Engineer: Which surface of the target does this nanobody cover? The target is a GNAT family acetyltransferase from Gammaproteobacteria.

Target sequence: MRHSSDIQIIEAGPQHIPVIHAMIDALAAHLQLGHERVATEQDLHNALFGPQPQAEVILAYVDEAATGFALFYNNYSTFRGRCGLHLEDLYVEPTWRAHGIGKRLLSHLAWLTLQRGCSRLEWWVLGEDEKAIAFYEALGATAKEEWQIFRLRGEPLQALADTSLH

Starting nanobody: QVQLVESGGGLVQAGGSLRLSCAASGRTDDIYYMGWFRQAPGKEREFVAVVIWRNDSTDYAHSVKGRFTISRDNAKNTVYLQMNSLKPEDTAVYYCAVTVRLRGTGFKLYWGQGTQVTVSS

Predicted structure:
Amino acid sequence: MRHSSDIQIIEAGPQHIPVIHAMIDALAAHLQLGHERVATEQDLHNALFGPQPQAEVILAYVDEAATGFALFYNNYSTFRGRCGLHLEDLYVEPTWRAHGIGKRLLSHLAWLTLQRGCSRLEWWVLGEDEKAIAFYEALGATAKEEWQIFRLRGEPLQALADTSLH
Amino acid sequence: QVQLVESGGGLVQAGGSLRLSCAASGRTDDIYYMGWFRQAPGKEREFVAVVIWRNDSTDYAHSVKGRFTISRDNAKNTVYLQMNSLKPEDTAVYYCAVTVRLRGTGFKLYWGQGTQVTVSS
């Protein structure tokens, strides 16, 4: 049986950087981060395909057009003694929302998590984003509200680094 | 539905210059950005330079910054890569890339056929 309009998930290579960059710019505009610095093309190339890659991208294609992406990276959990995947960005082109693209990207990441011998797939979501939270809960994800995210950056990060005995 | 024509490659001595050109034709109303990549034998295709269509911002790979300049001619949907102070390490096939954002369809990426740049000692 032949299925038209199938969603294809593709692992990104360096040749996909132009479309990845465009969709990251579109994601930043959607999140109203236009005043924030968006990663440059060189930053993306280094992070994805440099000598020490720090993240990976999968793309969702319908026919020959990219309709969304997921950017993710490996992490480690000492309590389980196994790796996990962290989803950094999930983007679906607005005209393709409610067509299952987001679920398909997450489904592929879940599969990839297990294929790598990893035991969890995790991500952050804004606490006020009720629609996103409902979508994730419908997939069986649970919030880990007992933990807080702490972030050290800028001058305080430098100040703490300066106390290092290197 | 977008065709790319590259030109300007060739053989040049180290320290020399070349100017590459890439013209987009066909359904070009939705160009999001155009840029250049290159691929040396046995290596992965790597970013060289890009111009963002909506605001003319540019970006360059560290290995070419200060030596290469990307520019565009909006009327002709064309980008140029001025390559100065060429080094043997710049030897590669140079590919033009264009990304269009089509309403209701998504983002499409088109590549040119490539133009050889060879820099001899």

Analyst: It covers a helix bearing target Pro18, Val19, His21, Ala22, Met23 and Asp25, plus patches around Glu41, Ala66, Glu93 and Trp96. All three binder CDR loops take part, as does the framework. Numbering is sequential along each chain, not an antibody scheme. All structures and binding effects here are predicted rather than measured.

Engineer: What does Val50Thr do in the binder's CDR2?

Analyst: The predicted effect is neutral, so the starting design remains the current lead. Threonine is similar in size to valine, and both rest against target Glu41. Binder Tyr32 gains a hydrogen bond to the target's Ala26 backbone, without evident benefit.

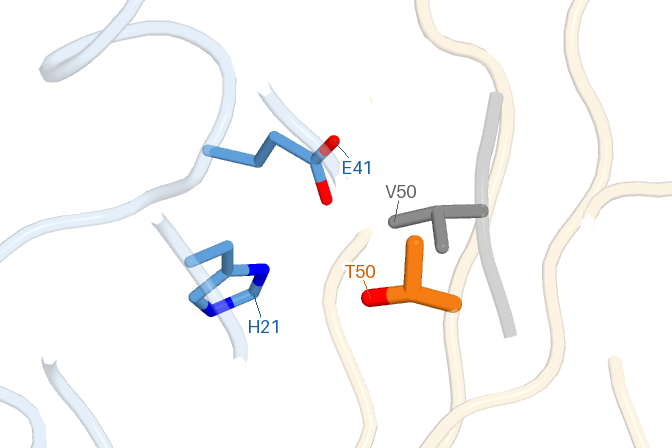
Val50Thr beside target His21 and Glu41, with the old side chain gray, the new one orange and target residues blue. Throughout, dashed lines are the polar contacts of just the one model drawn; some don't hold up in repeat predictions, and the text doesn't count them.

Engineer: And Thr105Val in CDR3?

Analyst: That is a predicted gain, and it carries forward. Both residues hydrogen-bond to target Trp96 through their backbone, while binder Arg54 newly touches target Ala29. The unchanged local contact leaves the benefit unexplained.

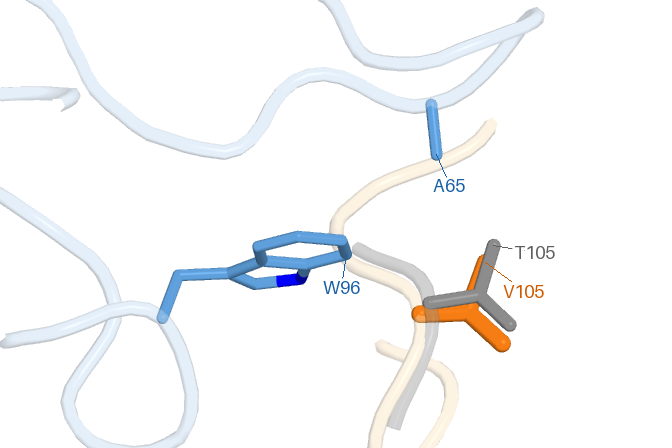
Thr105Val near target Ala65 and Trp96.

Engineer: How does Tyr33Leu in CDR1 compare with that new lead?

Analyst: The predicted effect is negative. Leucine still meets target Pro18 and His21 but gives up tyrosine's packing and hydrogen bond with Glu41. Being shorter and lacking a hydroxyl, it probably cannot span both patches.

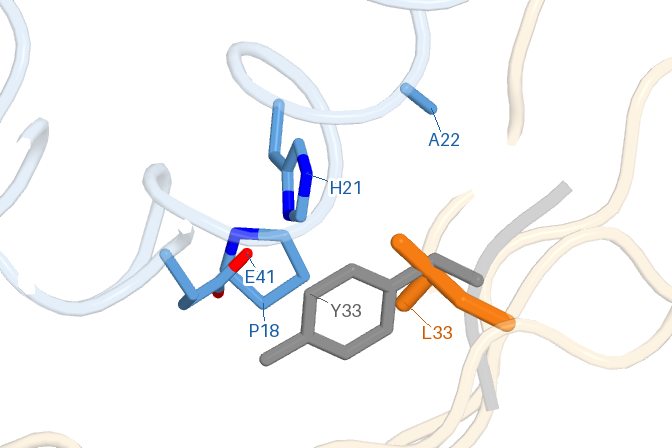
Tyr33Leu with target Pro18, His21, Ala22 and Glu41.

Engineer: What about Phe107Ile in CDR3?

Analyst: It is predicted to destabilize the complex. Phenylalanine lies against target Ala22, Met23, Ala26 and Glu93, with a backbone-to-backbone hydrogen bond to Ala66. Isoleucine keeps most of this but trades Ala26 for Val19, and a branched chain may fill the space less well than a flat ring.

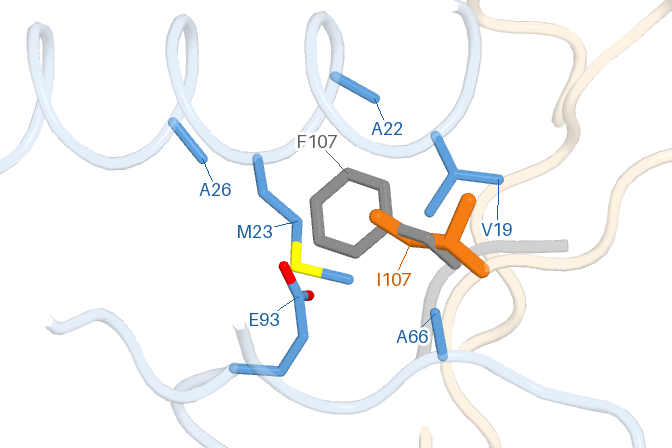
Phe107Ile among target Val19, Ala22, Met23, Ala26, Ala66 and Glu93.

Engineer: What happens with Tyr32Phe in CDR1?

Analyst: Predicted binding is about the same, so tyrosine stays. The ring still touches target Ala22 and Ala26 but no longer Asp25, suggesting that the hydroxyl adds little overall.

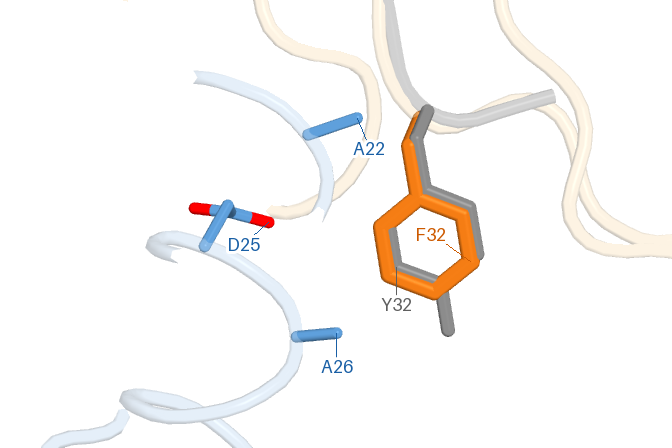
Tyr32Phe beside target Ala22, Asp25 and Ala26.

Engineer: And Tyr33Trp, next door?

Analyst: A large predicted loss. Tryptophan keeps target Pro18 and picks up Ala22, but loses His21 and Glu41, hydrogen bond included. Aromatic character alone seems insufficient: like leucine, it fails to reproduce tyrosine's link to Glu41.

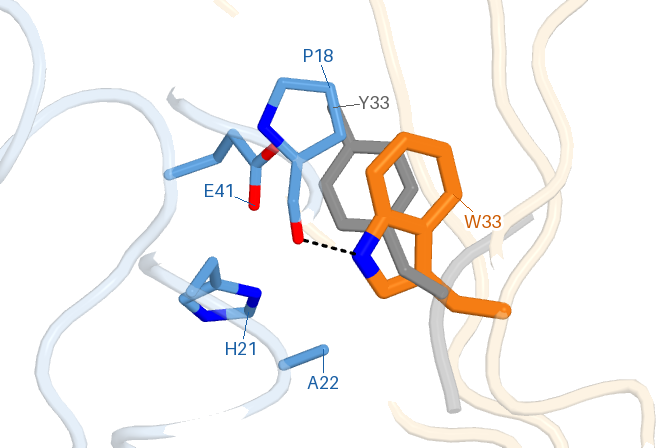
Tyr33Trp with target Pro18, His21, Ala22 and Glu41.

Engineer: How does the Arg101Tyr trial in CDR3 turn out?

Analyst: There is essentially no predicted change, and arginine stays. Its salt bridge to target Glu93 and hydrogen bond to Tyr91 give way to a hydrogen bond and packing with Glu93. A neutral donor can apparently stand in for the positive charge.

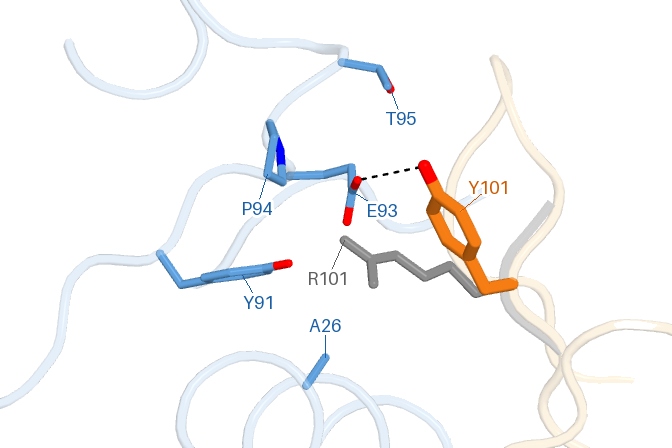
Arg101Tyr near target Ala26, Tyr91, Glu93, Pro94 and Thr95.

Engineer: What does adding a hydroxyl through Phe107Tyr do?

Analyst: The predicted effect is strongly negative. The backbone bond to target Ala66 survives, but contacts with Ala26 and Glu93 vanish, and binder Tyr32, Arg54 and Thr99 each lose a helix contact. The hydroxyl may be hard to accommodate in this largely nonpolar spot.

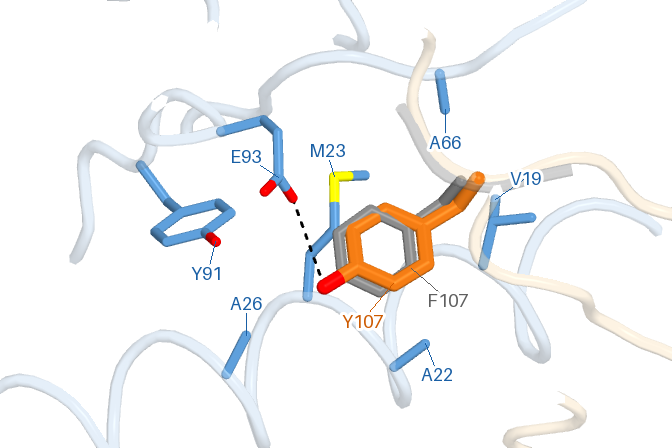
Phe107Tyr among target Ala22, Met23, Ala26, Ala66, Tyr91 and Glu93.

Engineer: And Thr99Val, also in CDR3?

Analyst: This replacement is predicted to stabilize the complex and joins Val105 in the current lead. Threonine hydrogen-bonds to the backbone of target Pro18 and touches Val19 and Ala22; valine nestles against all three. Swapping a hydroxyl for a methyl plausibly suits these nonpolar side chains enough to outweigh the lost bond.

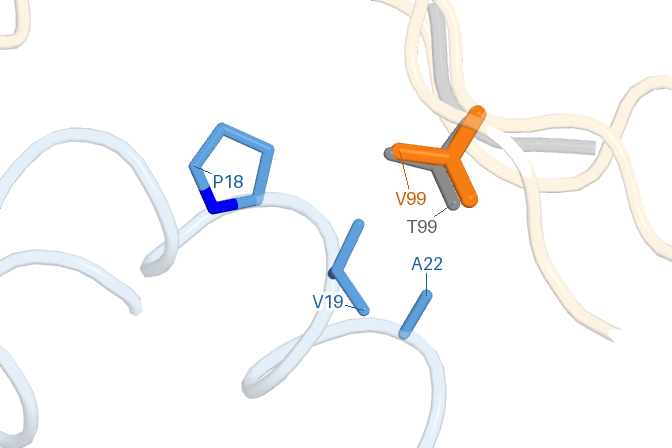
Thr99Val beside target Pro18, Val19 and Ala22.

Engineer: What comes of Gly106Phe in the same loop?

Analyst: It brings a large predicted loss. Glycine only grazes target Ala65, Ala66 and Trp96, whereas phenylalanine contacts Val62, Ala65 and Thr67. However, binder Val105 loses its bond to target Trp96, and binder Phe107 leaves target Glu93, so the bulk probably displaces the loop.

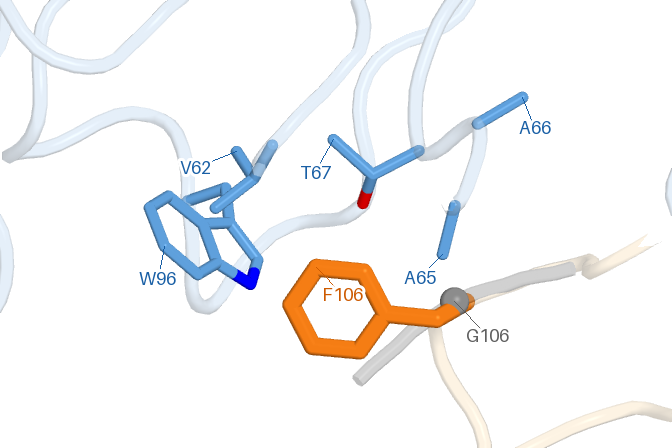
Gly106Phe with target Val62, Ala65, Ala66, Thr67 and Trp96.

Engineer: And a flexible, charged side chain there, Gly106Arg?

Analyst: It is predicted to destabilize the complex greatly. Arginine hydrogen-bonds to target Thr67 and the Val62 backbone, and touches Glu93 and Trp96. Yet binder Arg101 loses its salt bridge, and binder Val99 its contact with target Ala22. Both trials suggest that the loop needs glycine's small size or backbone freedom.

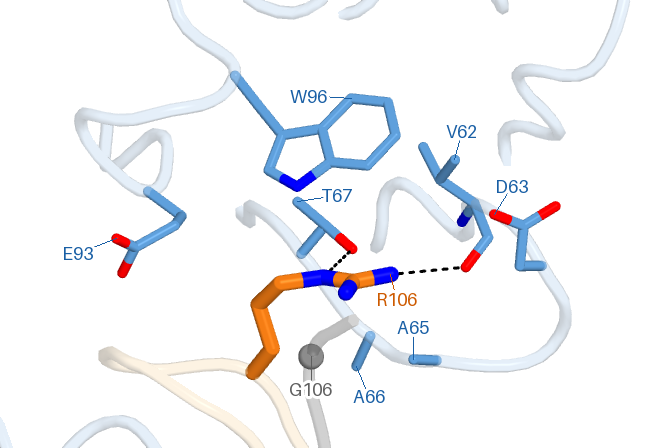
Gly106Arg near target Val62, Thr67, Glu93 and Trp96.

Engineer: How does Phe107Leu fare?

Analyst: The predicted loss is large, although leucine retains the current lead's contacts with target Ala22, Met23, Glu93 and Ala66. Binder Tyr32, Tyr33 and Arg54 shift or lose helix contacts, hinting that the ring helps seat the other loops.

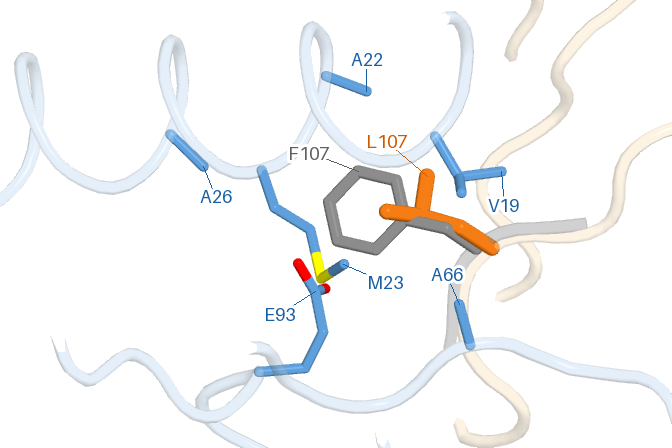
Phe107Leu among target Val19, Ala22, Met23, Ala26, Ala66 and Glu93.

Engineer: And Phe107Ala?

Analyst: Again the predicted effect is strongly negative. Alanine keeps only the backbone bond to target Ala66, with no packing against Ala22, Met23 or Glu93. That bond persists in every variant here, so the side chain likely makes the difference.

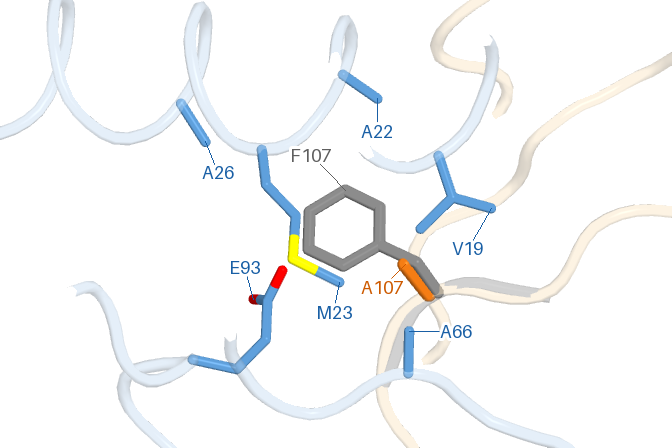
Phe107Ala with target Val19, Ala22, Met23, Ala26, Ala66 and Glu93.

Engineer: What does Arg54Trp do in CDR2?

Analyst: It gives a predicted loss. Contact with target Ala29 remains, but the salt bridge to Asp25 becomes a hydrogen bond. A neutral indole is probably a poorer partner for this carboxylate than positively charged arginine.

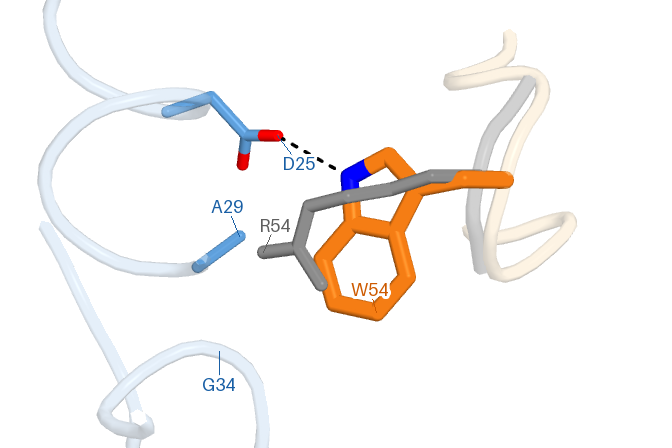
Arg54Trp beside target Asp25, Ala29 and Gly34.

Engineer: Back in CDR3, what about Val105Asp?

Analyst: It is predicted to destabilize the complex severely. Aspartate forms a salt bridge with target Arg2, and the backbone bond to target Trp96 passes to binder Gly104. A shifted loop, or the cost of stripping water from a charge, may outweigh the new pairing.

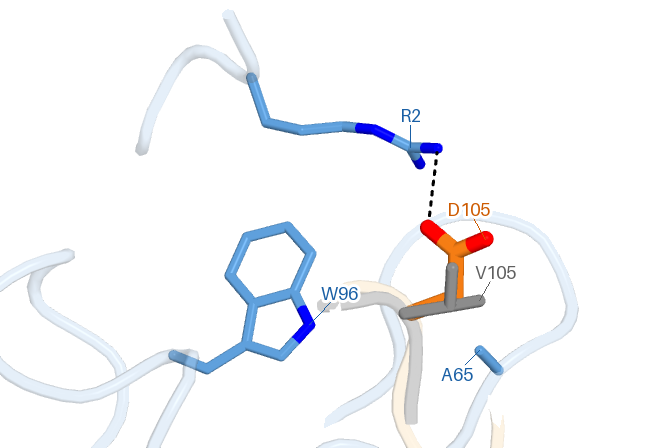
Val105Asp near target Arg2, Ala65 and Trp96.

Engineer: And Tyr32Ile in CDR1?

Analyst: The predicted effect is positive, and isoleucine enters the current lead. Tyrosine at this stage touches target Ala22, Asp25 and Ala26, hydrogen-bonding to Asp25 and the Ala26 backbone. Isoleucine touches only Ala22, so contacts do not explain the gain, though a compact nonpolar group may sit more easily there.

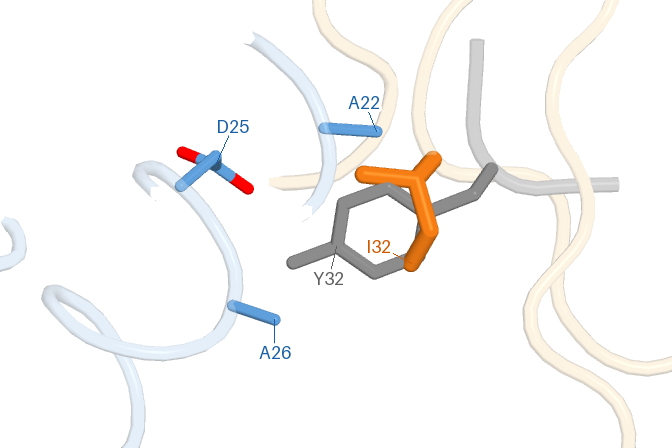
Tyr32Ile beside target Ala22, Asp25 and Ala26.

Engineer: What happens with Arg54Ser?

Analyst: A predicted loss, so arginine stays. Serine makes no lasting target contact, forfeiting the Asp25 salt bridge and Ala29 packing, and binder Ile52 also parts from target Asp25. Together with the tryptophan trial, this suggests that both reach and charge matter.

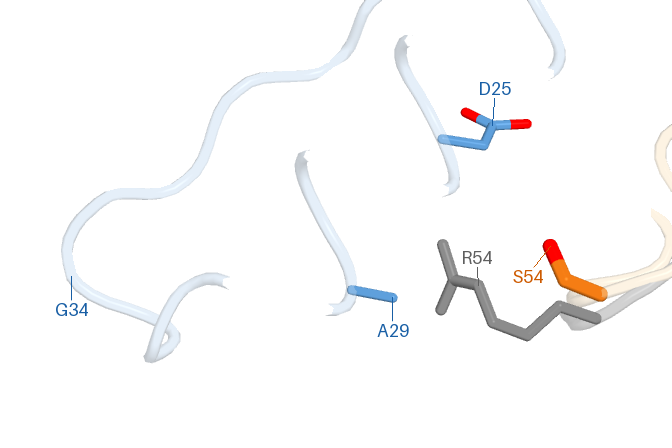
Arg54Ser with target Asp25, Ala29 and Gly34.

Engineer: Which design is best overall?

Analyst: Tyr32Ile+Thr99Val+Thr105Val, a large predicted gain over the start, with a confidently modelled interface.

Final sequence: QVQLVESGGGLVQAGGSLRLSCAASGRTDDIIYMGWFRQAPGKEREFVAVVIWRNDSTDYAHSVKGRFTISRDNAKNTVYLQMNSLKPEDTAVYYCAVVVRLRGVGFKLYWGQGTQVTVSS

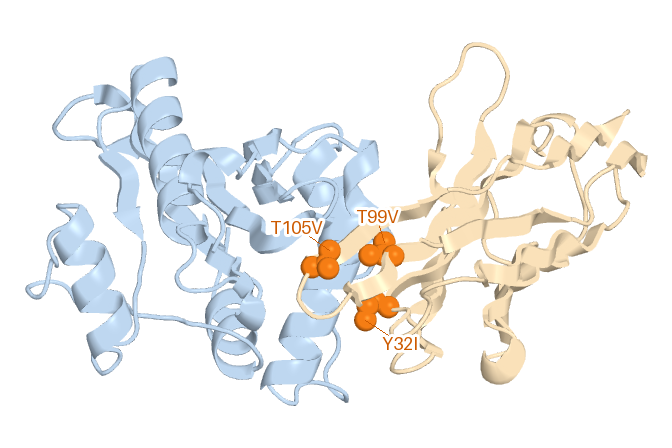
The whole final complex, with the target pale blue, the binder pale orange and side chains that differ from the start as orange spheres.

Engineer: So what does this target want from a binder?

Analyst: The predictions favor binder Phe107 against target Ala22 and Met23, binder Tyr33 linking the helix to target Glu41, and a long, positive side chain at binder position 54 facing target Asp25. They prefer compact, branched, nonpolar residues at binder positions 32, 99 and 105, and glycine at 106. Position 101 accepts arginine or tyrosine opposite target Glu93, and position 50 accepts valine or threonine. Binder Phe37, Phe47, Ile52, Asp59, Lys108 and Leu109 also make contact but are untested.

The predictions argue against bulk at binder position 106, aspartate at 105, removing the charge at 54, and even conservative replacements of Tyr33 or Phe107. On this surface, an extra hydrogen bond or salt bridge appears to count for less than a side chain that fits without disturbing its neighbors.